Substitutions in a minibinder against a DNA topoisomerase

Our target is DNA topoisomerase (ATP-hydrolyzing) from Burkholderiales: MTQFPDPLHDLTATAVQALTLYCLAEFQSGHASTIRVTAEGASFSVSDNGRGHPIDKTVEGTAYLRFIYTHFDYPFESGRDAPIQLQGIGMSLVNALCSELQLTVKKPDAELRLLFNHGQLTQTTRTAGVFEETGITVSAKIAPHLCGKSVDQERLEAWLVGVLATAPSLSLFFNGRRLQPPSQRAG

We start from this 65-residue minibinder: QRRLSRVERIQEILERLVEILEEYYERASSSSGGGESSSERREEIDYIIALLLKLFIQLIESMMQ

Structure prediction before any mutation:
Amino acid sequence: MTQFPDPLHDLTATAVQALTLYCLAEFQSGHASTIRVTAEGASFSVSDNGRGHPIDKTVEGTAYLRFIYTHFDYPFESGRDAPIQLQGIGMSLVNALCSELQLTVKKPDAELRLLFNHGQLTQTTRTAGVFEETGITVSAKIAPHLCGKSVDQERLEAWLVGVLATAPSLSLFFNGRRLQPPSQRAG
Amino acid sequence: QRRLSRVERIQEILERLVEILEEYYERASSSSGGGESSSERREEIDYIIALLLKLFIQLIESMMQ
Repeated sequence: MTQFPDPLHDLTATAVQALTLYCLAEFQSGHASTIRVTAEGASFSVSDNGRGHPIDKTVEGTAYLRFIYTHFDYPFESGRDAPIQLQGIGMSLVNALCSELQLTVKKPDAELRLLFNHGQLTQTTRTAGVFEETGITVSAKIAPHLCGKSVDQERLEAWLVGVLATAPSLSLFFNGRRLQPPSQRAG
Repeated sequence: QRRLSRVERIQEILERLVEILEEYYERASSSSGGGESSSERREEIDYIIALLLKLFIQLIESMMQ
């Protein structure tokens, strides 16, 4: 609020965009077909029906998912798409701006839920079971001191429609509505 | 490929900015913050995080065209 211009005006939309691009990479790899986005006020959720993050992996004794959501990432090995190589940076940056963030990862035989408060992991819950759908869901709220205005839903929706133009077979939902690709003739 | 070279340059910039951010985080979060200057430092950290996130999105979008 004290700085000009206010670089924090679009943080909710910015966080949604970062998470959507992460999920888009899973679609592009052939492992997801659906991305669902909700955004209202400073609260948002982004999910895909892909493979989900690895839930049993560790990095030097620390759970992998805790690591990529709480540490700024380092370069991944070559041979991956660039968005995947930068995934830890996107996830940890979004988490660092949120007062609350919940990560849910669904695997065929387990669900893992992580709760973060102001970027810090406060709860981990693992539930065994048989799950038909896999994937990830990130649900979060931008910290109140960083969010001066509600998300611009029209501008965010237009951005999402632009993503769909690059991936017309993607099933993309915004606030419960399935988006349609832009008209081919309108360009 | 020209596109891969551009990606590599942007990745180097992001890595250097991340190093700067981690130094700020270590100073802000560990011992002290020193109180009064910690509020201003926290605002700087938040601003850097927001800029990095926007740069991350722009990088990925440029790779998508």

Every structure and every effect on binding here is a computed prediction, with nothing measured.

1. We begin with p.Phe56Trp, in the binder's second helix, where phenylalanine rests against the target's Ala18, Leu86 and Gly90. For this variant, the predicted strength of binding grows. Tryptophan keeps those neighbours, adds target Ile89 and forms a hydrogen bond to the backbone of Leu86. Its ring NH is a donor that phenylalanine lacks, which plausibly explains the gain. We carry Trp56 forward.

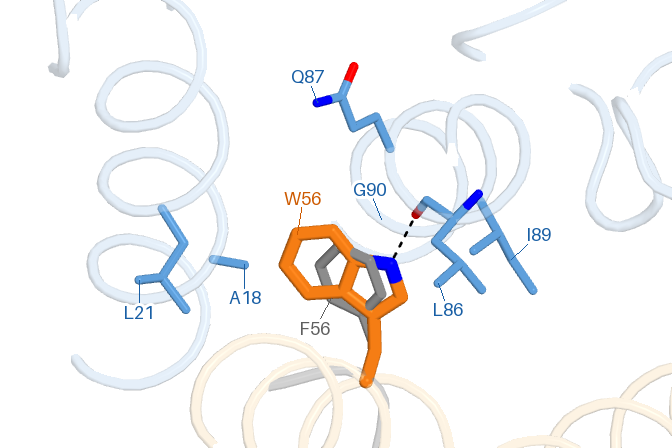
Here is p.Phe56Trp, old side chain gray and new one orange, with target residues including Ala18, Leu86, Ile89 and Gly90 in blue. Only one of the repeated predictions is pictured each time, with dashes for its possible hydrogen bonds; the description keeps to bonds found in a majority of the models.

2. Next comes p.Asp46Tyr/p.Ala50Phe, in the same helix. Asp46 hydrogen-bonds to target His145 and touches Leu146, while Ala50 meets target Pro7. Predicted binding deteriorates sharply versus the best design so far, so we keep neither. Tyr46 retains only Leu146, Phe50 reaches target His9, Leu11 and Thr14, and the binder's Tyr47 and Lys54 lose Pro7. The missing hydrogen bond, the added bulk or both could be responsible.

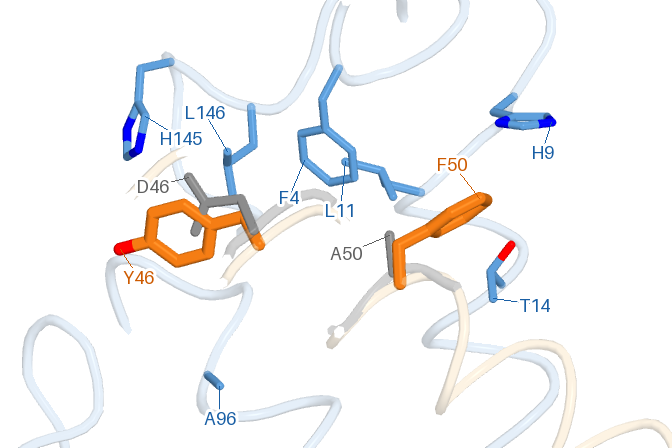
We see p.Asp46Tyr/p.Ala50Phe with target His9, Leu11, Thr14, His145 and Leu146.

3. Now take p.Ile49Trp, where the binder's isoleucine lies on a hydrophobic patch of target Leu93, Ala96 and Leu97. This variant's modelled affinity sinks far below that of the best design so far, and Ile49 stays. Tryptophan keeps the patch and reaches target Phe72, but in the binder's first helix Tyr25 loses Phe72 and Glu22 loses target Asp73. The large ring probably crowds out its neighbours' contacts.

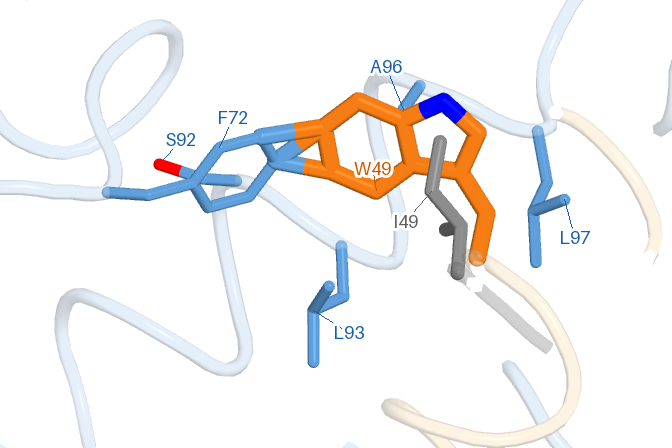
This is p.Ile49Trp among target Phe72, Leu93, Ala96 and Leu97.

4. In p.Tyr47Ile/p.Ile49Val, we replace a tyrosine that touches target Pro7 and the isoleucine on that same patch. For this pair, the prediction is that binding holds, and the best design so far is unchanged. Ile47 only grazes target Leu8, while Val49 still reaches Leu93, Ala96 and Leu97. A smaller aliphatic side chain seems enough to cover the patch.

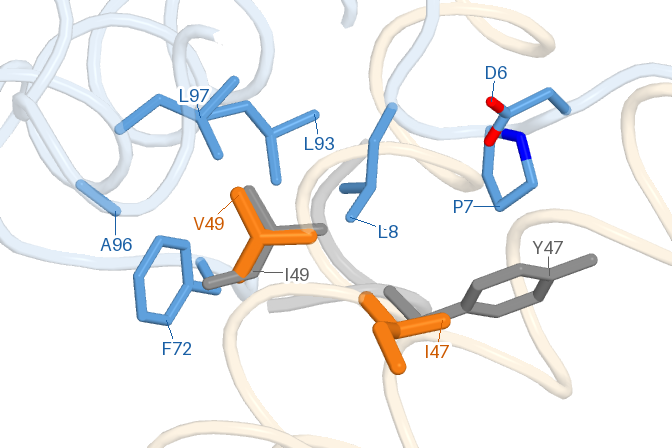
The pair p.Tyr47Ile/p.Ile49Val appears with target Pro7, Leu8, Leu93, Ala96 and Leu97.

5. We move to the binder's first helix with p.Tyr25Arg, where tyrosine leans on target Phe72. The computed consequence is preserved binding, and we stay with tyrosine. Arginine also lies against Phe72, perhaps using its long side chain in place of the ring. Elsewhere, binder Met64 picks up target Ala25, and binder Lys54 loses a hydrogen bond to the backbone of target His9.

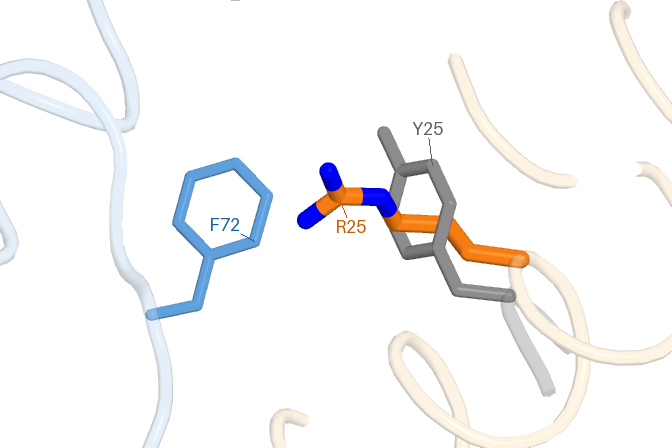
Here p.Tyr25Arg is drawn beside target Phe72.

6. With p.Trp56Gln, we replace the ring that touches target Ala18, Leu86, Ile89 and Gly90 and bonds to the Leu86 backbone. The model expects binding to hold. Glutamine touches Ile89 and hydrogen-bonds to the backbone of target Gly88 and Gly90. Both glutamine and tryptophan can donate hydrogen bonds, so reaching this backbone may matter more than ring size. Trp56 remains in place.

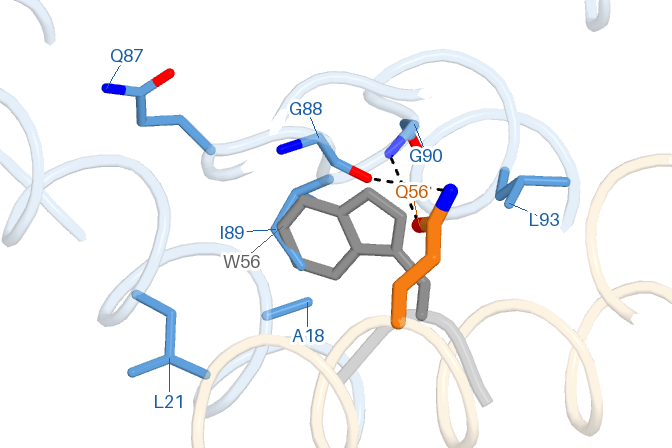
We see p.Trp56Gln with target Ala18, Gly88, Ile89 and Gly90.

7. Consider p.Leu53Arg, in the middle of the second helix, where leucine sits among target Thr14, Ala18, Leu93 and Val94. The predicted strength of binding shrinks drastically, and we keep leucine. The model cannot place this variant reliably, so we have no new contacts to interpret. Burying a charge in such a largely nonpolar site is the likely cost.

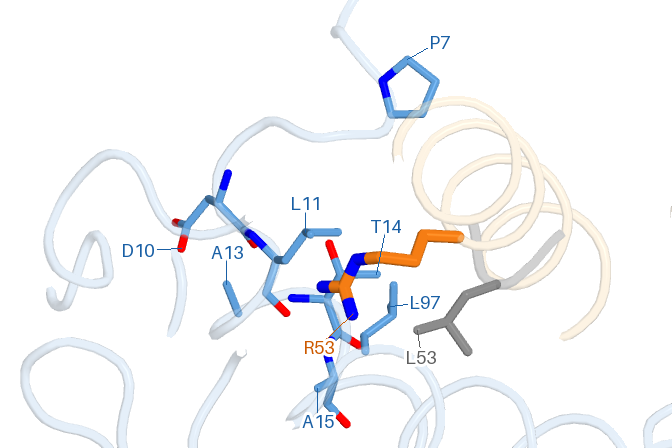
The p.Leu53Arg variant is laid onto the earlier design's pose, near target Leu11, Thr14, Ala15 and Leu97.

8. The design p.Leu21Lys/p.Leu52Tyr changes both helices: binder Leu21 touches target Phe72, and binder Leu52 touches target Leu93. Modelled binding deteriorates versus the best design so far, and the pair is dropped. Lys21 forms a salt bridge with target Asp73, Tyr52 hardly reaches Leu93, the binder shifts, and its Tyr25 loses Phe72. The new charge pair apparently cannot offset the disturbed packing, though we cannot blame either substitution alone.

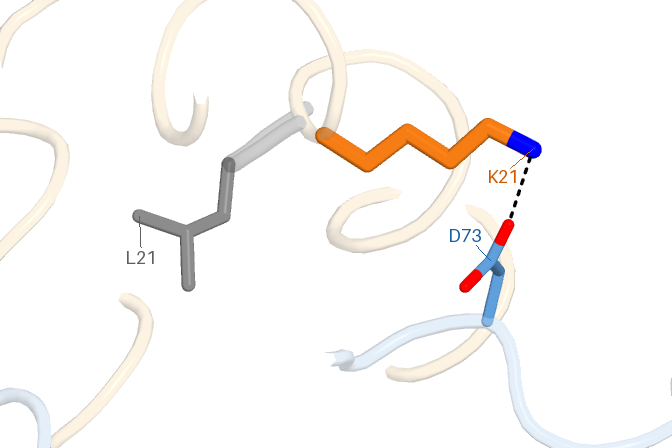
Here is p.Leu21Lys with target Asp73, the old binder laid onto the new pose.

9. In p.Leu51Trp/p.Leu52Tyr, the original leucines contact target Pro7 and Leu93, respectively. This variant's predicted affinity sinks below that of the best design so far, so both leucines stay. Trp51 still meets Pro7, and Tyr52 touches target Ile89 and Leu93, so the contacts offer no clear explanation. Tyr52 is shared with the previous design, which makes it a suspect, but it has a partner both times.

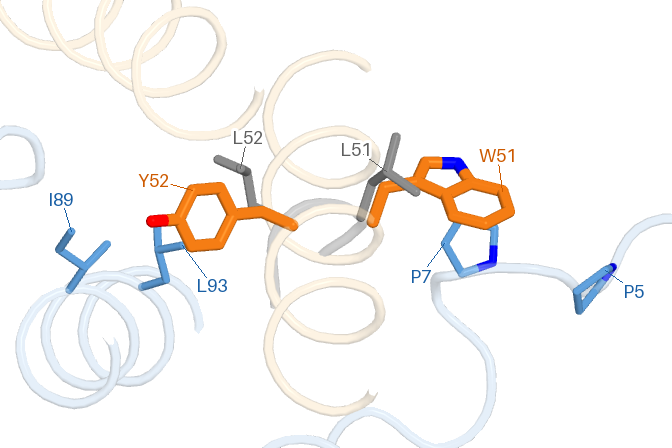
This is p.Leu51Trp/p.Leu52Tyr with target Pro5, Pro7, Ile89 and Leu93.

10. Next is p.Glu15Arg/p.Ile49Leu. Glu15, in the first helix, has no stable contact, and Ile49 covers target Leu93, Ala96 and Leu97. Here the prediction is that binding improves. Arg15 brushes target Ile84 and Leu86, while Leu49 trades Leu93 for target Phe72. Leucine may reach that ring without tryptophan's crowding, but arginine could also contribute. We carry both forward, alongside Trp56.

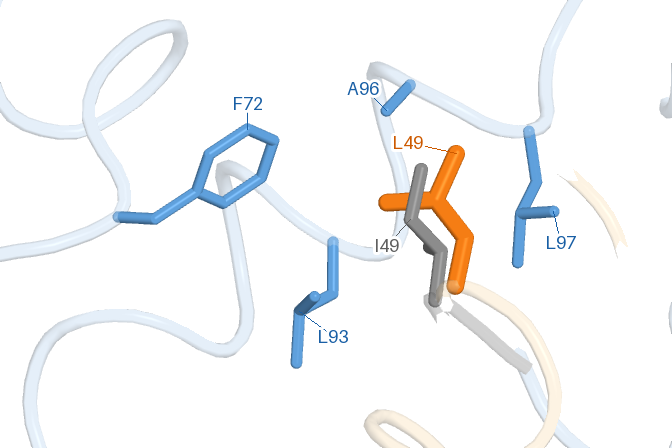
We see p.Ile49Leu among target Phe72, Leu93, Ala96 and Leu97.

11. With p.Ala50Ile/p.Leu51Val, we return to the target's N-terminal loop, where binder Ala50 touches Pro7 and Leu8 and binder Leu51 skims Pro7. The expected consequence is preserved binding, and neither is adopted. Ile50 meets target Pro7, Leu11 and Leu97, while Val51 makes no lasting contact. Binder Lys54 and Ile57 lose target Pro7 and Gln17, respectively, so gains and losses may cancel.

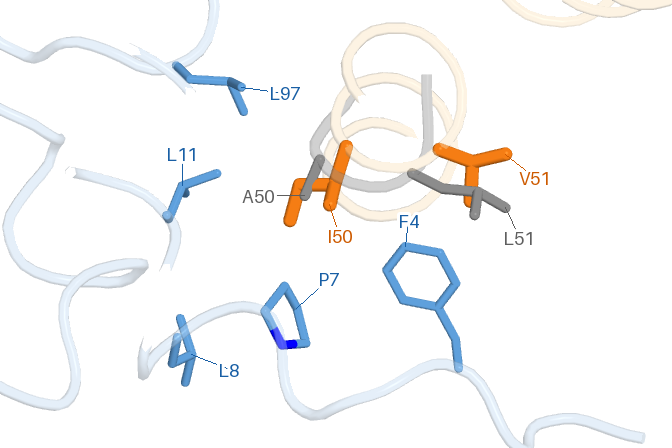
The pair p.Ala50Ile/p.Leu51Val appears with target Pro7, Leu8, Leu11 and Leu97.

12. The substitution p.Val7Ile falls early in the first helix, where valine has no regular partner on the target. The model expects binding to hold, and we keep valine. Isoleucine finds no partner either, so its extra carbon presumably matters little.

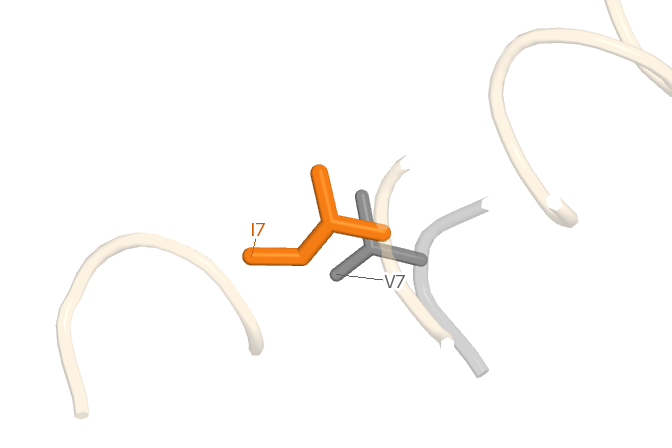
Here is p.Val7Ile, with no target residue near enough to draw.

13. Now we take p.Arg15Leu/p.Ala50Ile. Arg15 lightly touches target Ile84 and Leu86, and Ala50 sits against target Pro7 and Leu8. The computed strength of binding shrinks, so we leave this pair behind. Leu15 has no stable contact, Ile50 repeats its earlier ones, and binder Trp56 loses a hydrogen bond it now makes to the backbone of target Gln87. Since Ile50 is tolerated in design 11, losing arginine is the likelier cause, although that is not tested alone.

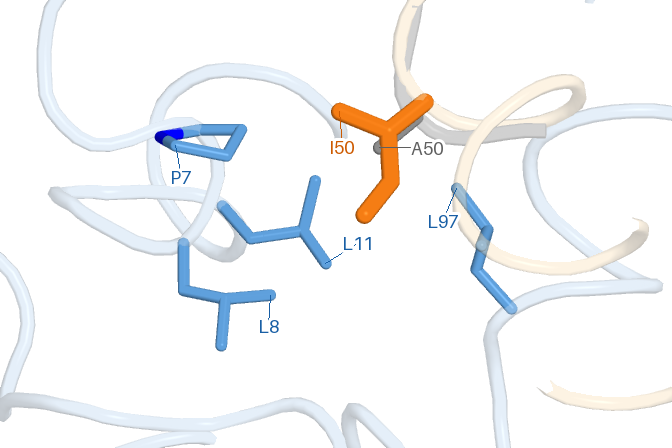
We see p.Ala50Ile with target Pro7, Leu8, Leu11 and Leu97.

14. We meet p.Tyr25Arg again, now in a binder carrying Arg15 and Leu49, with tyrosine still against target Phe72. Predicted binding deteriorates versus the best design so far, and Tyr25 stays. This time arginine only grazes Phe72, and binder Trp56 loses target Leu93. Arginine seems an adequate stand-in only while it maintains that packing, so a substitution that is neutral in one background can cost something in another.

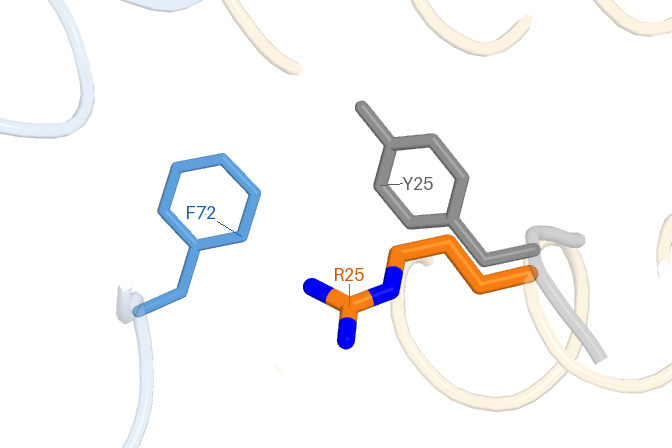
This view shows p.Tyr25Arg and target Phe72.

15. In p.Leu14Asp/p.Glu22Phe, both in the first helix, the leucine rests on target Leu86 and the glutamate lies near the similarly charged target Asp73. This variant's expected affinity sinks far below that of the best design so far, and we discard it. Phe22 reaches target Phe72 and Ile89, but Asp14 makes no steady contact and binder Leu21 loses Phe72. Aspartate may forfeit useful hydrophobic packing, phenylalanine may displace a neighbour, or both.

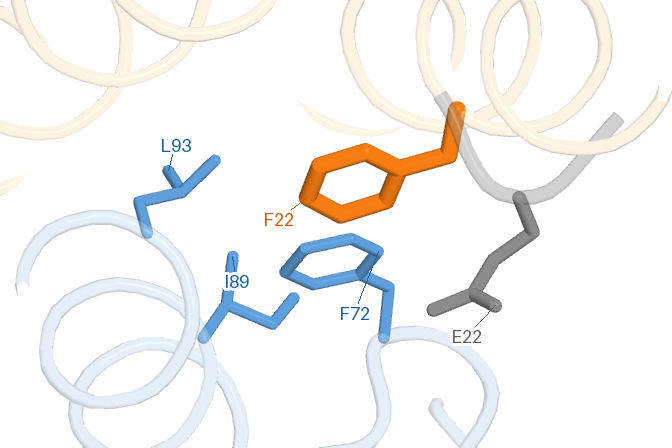
Here is p.Glu22Phe with target Phe72, Ile89 and Leu93, the old binder laid onto the new pose.

16. With p.Gln11Glu, we change a first-helix glutamine that just reaches target Leu86. The prediction for this substitution is that binding holds, and Gln11 is retained. Glutamate sits more fully against Leu86. The two side chains are similar in size, and the new charge can probably stay exposed to water.

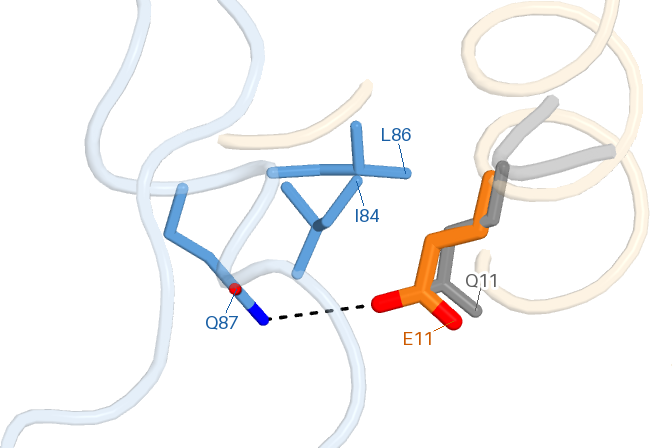
We see p.Gln11Glu with target Ile84, Leu86 and Gln87.

17. Next is p.Leu14Phe/p.Ile57Leu. Binder Leu14 touches target Leu86, while binder Ile57 lies against target Thr14, Gln17, Ala18 and Leu21. The modelled consequence is weakened binding, so neither is kept. Leu57 has the same partners, but Phe14 moves to target Tyr74 and Ile89, the binder shifts, and Trp56 loses its hydrogen bonds to the target backbone. The bulkier ring may drive that shift, though we cannot exclude Leu57.

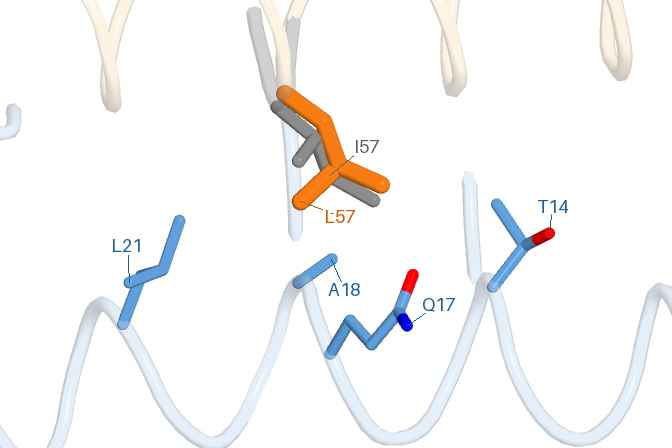
This is p.Ile57Leu among target Thr14, Gln17, Ala18 and Leu21.

18. The substitution p.Arg41Ile lies early in the second helix, where arginine has no lasting contact with the target. The model expects binding to rise, and we carry Ile41 forward. Isoleucine makes no stable contact either, so the contacts do not explain the gain. An indirect effect on the binder's own structure is possible.

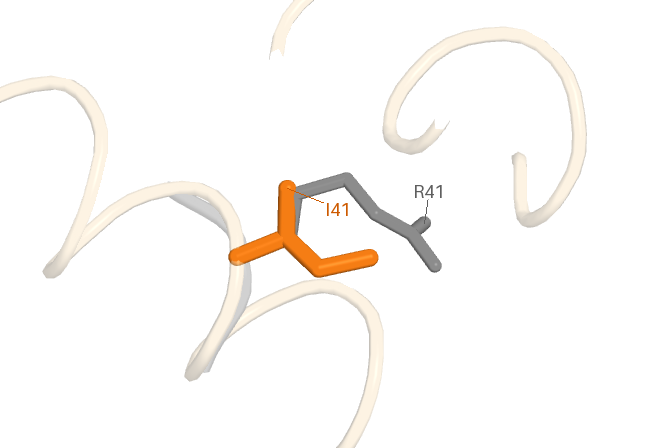
Here is p.Arg41Ile, with no target residue close enough to show.

The best design overall is p.Glu15Arg/p.Arg41Ile/p.Ile49Leu/p.Phe56Trp, which has a confidently modelled interface and is predicted to bind far better than the start: QRRLSRVERIQEILRRLVEILEEYYERASSSSGGGESSSEIREEIDYILALLLKLWIQLIESMMQ

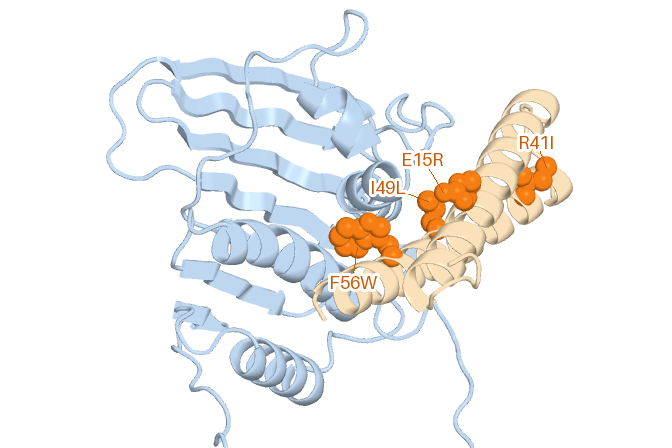
The whole final complex has the target in pale blue and the binder in pale orange, with side chains that differ from the start as orange spheres.

So what does this target want? The predictions favor a largely hydrophobic face on the binder's second helix. Leu53 sits at its centre, Leu52 covers target Leu93, and Ile57, Ile60 and Met64 gather around target Leu21. Position 49 suits a modest aliphatic residue, leucine in our best design. Position 56 favors a side chain that can hydrogen-bond to the target backbone between Leu86 and Gly90, with tryptophan and glutamine faring about equally. At either end, binder Asp46 and Glu61 hydrogen-bond to target His145 and Trp159.

On the first helix, the predictions favor keeping Leu14 against target Leu86, and Val18, Leu21 and Tyr25 around target Phe72. Binder Arg15 and Ile41 are worth retaining, although the first is never isolated and the second is unexplained.

They argue against arginine at 53 and tryptophan at 49, and arginine at 25 is risky. Less certainly, because the evidence comes from pairs, they disfavor charges at 14 and 21 and new aromatic rings at 14, 22, 46, 50, 51 and 52. In these models, extra contacts from a larger side chain often come at the expense of those its neighbours already make.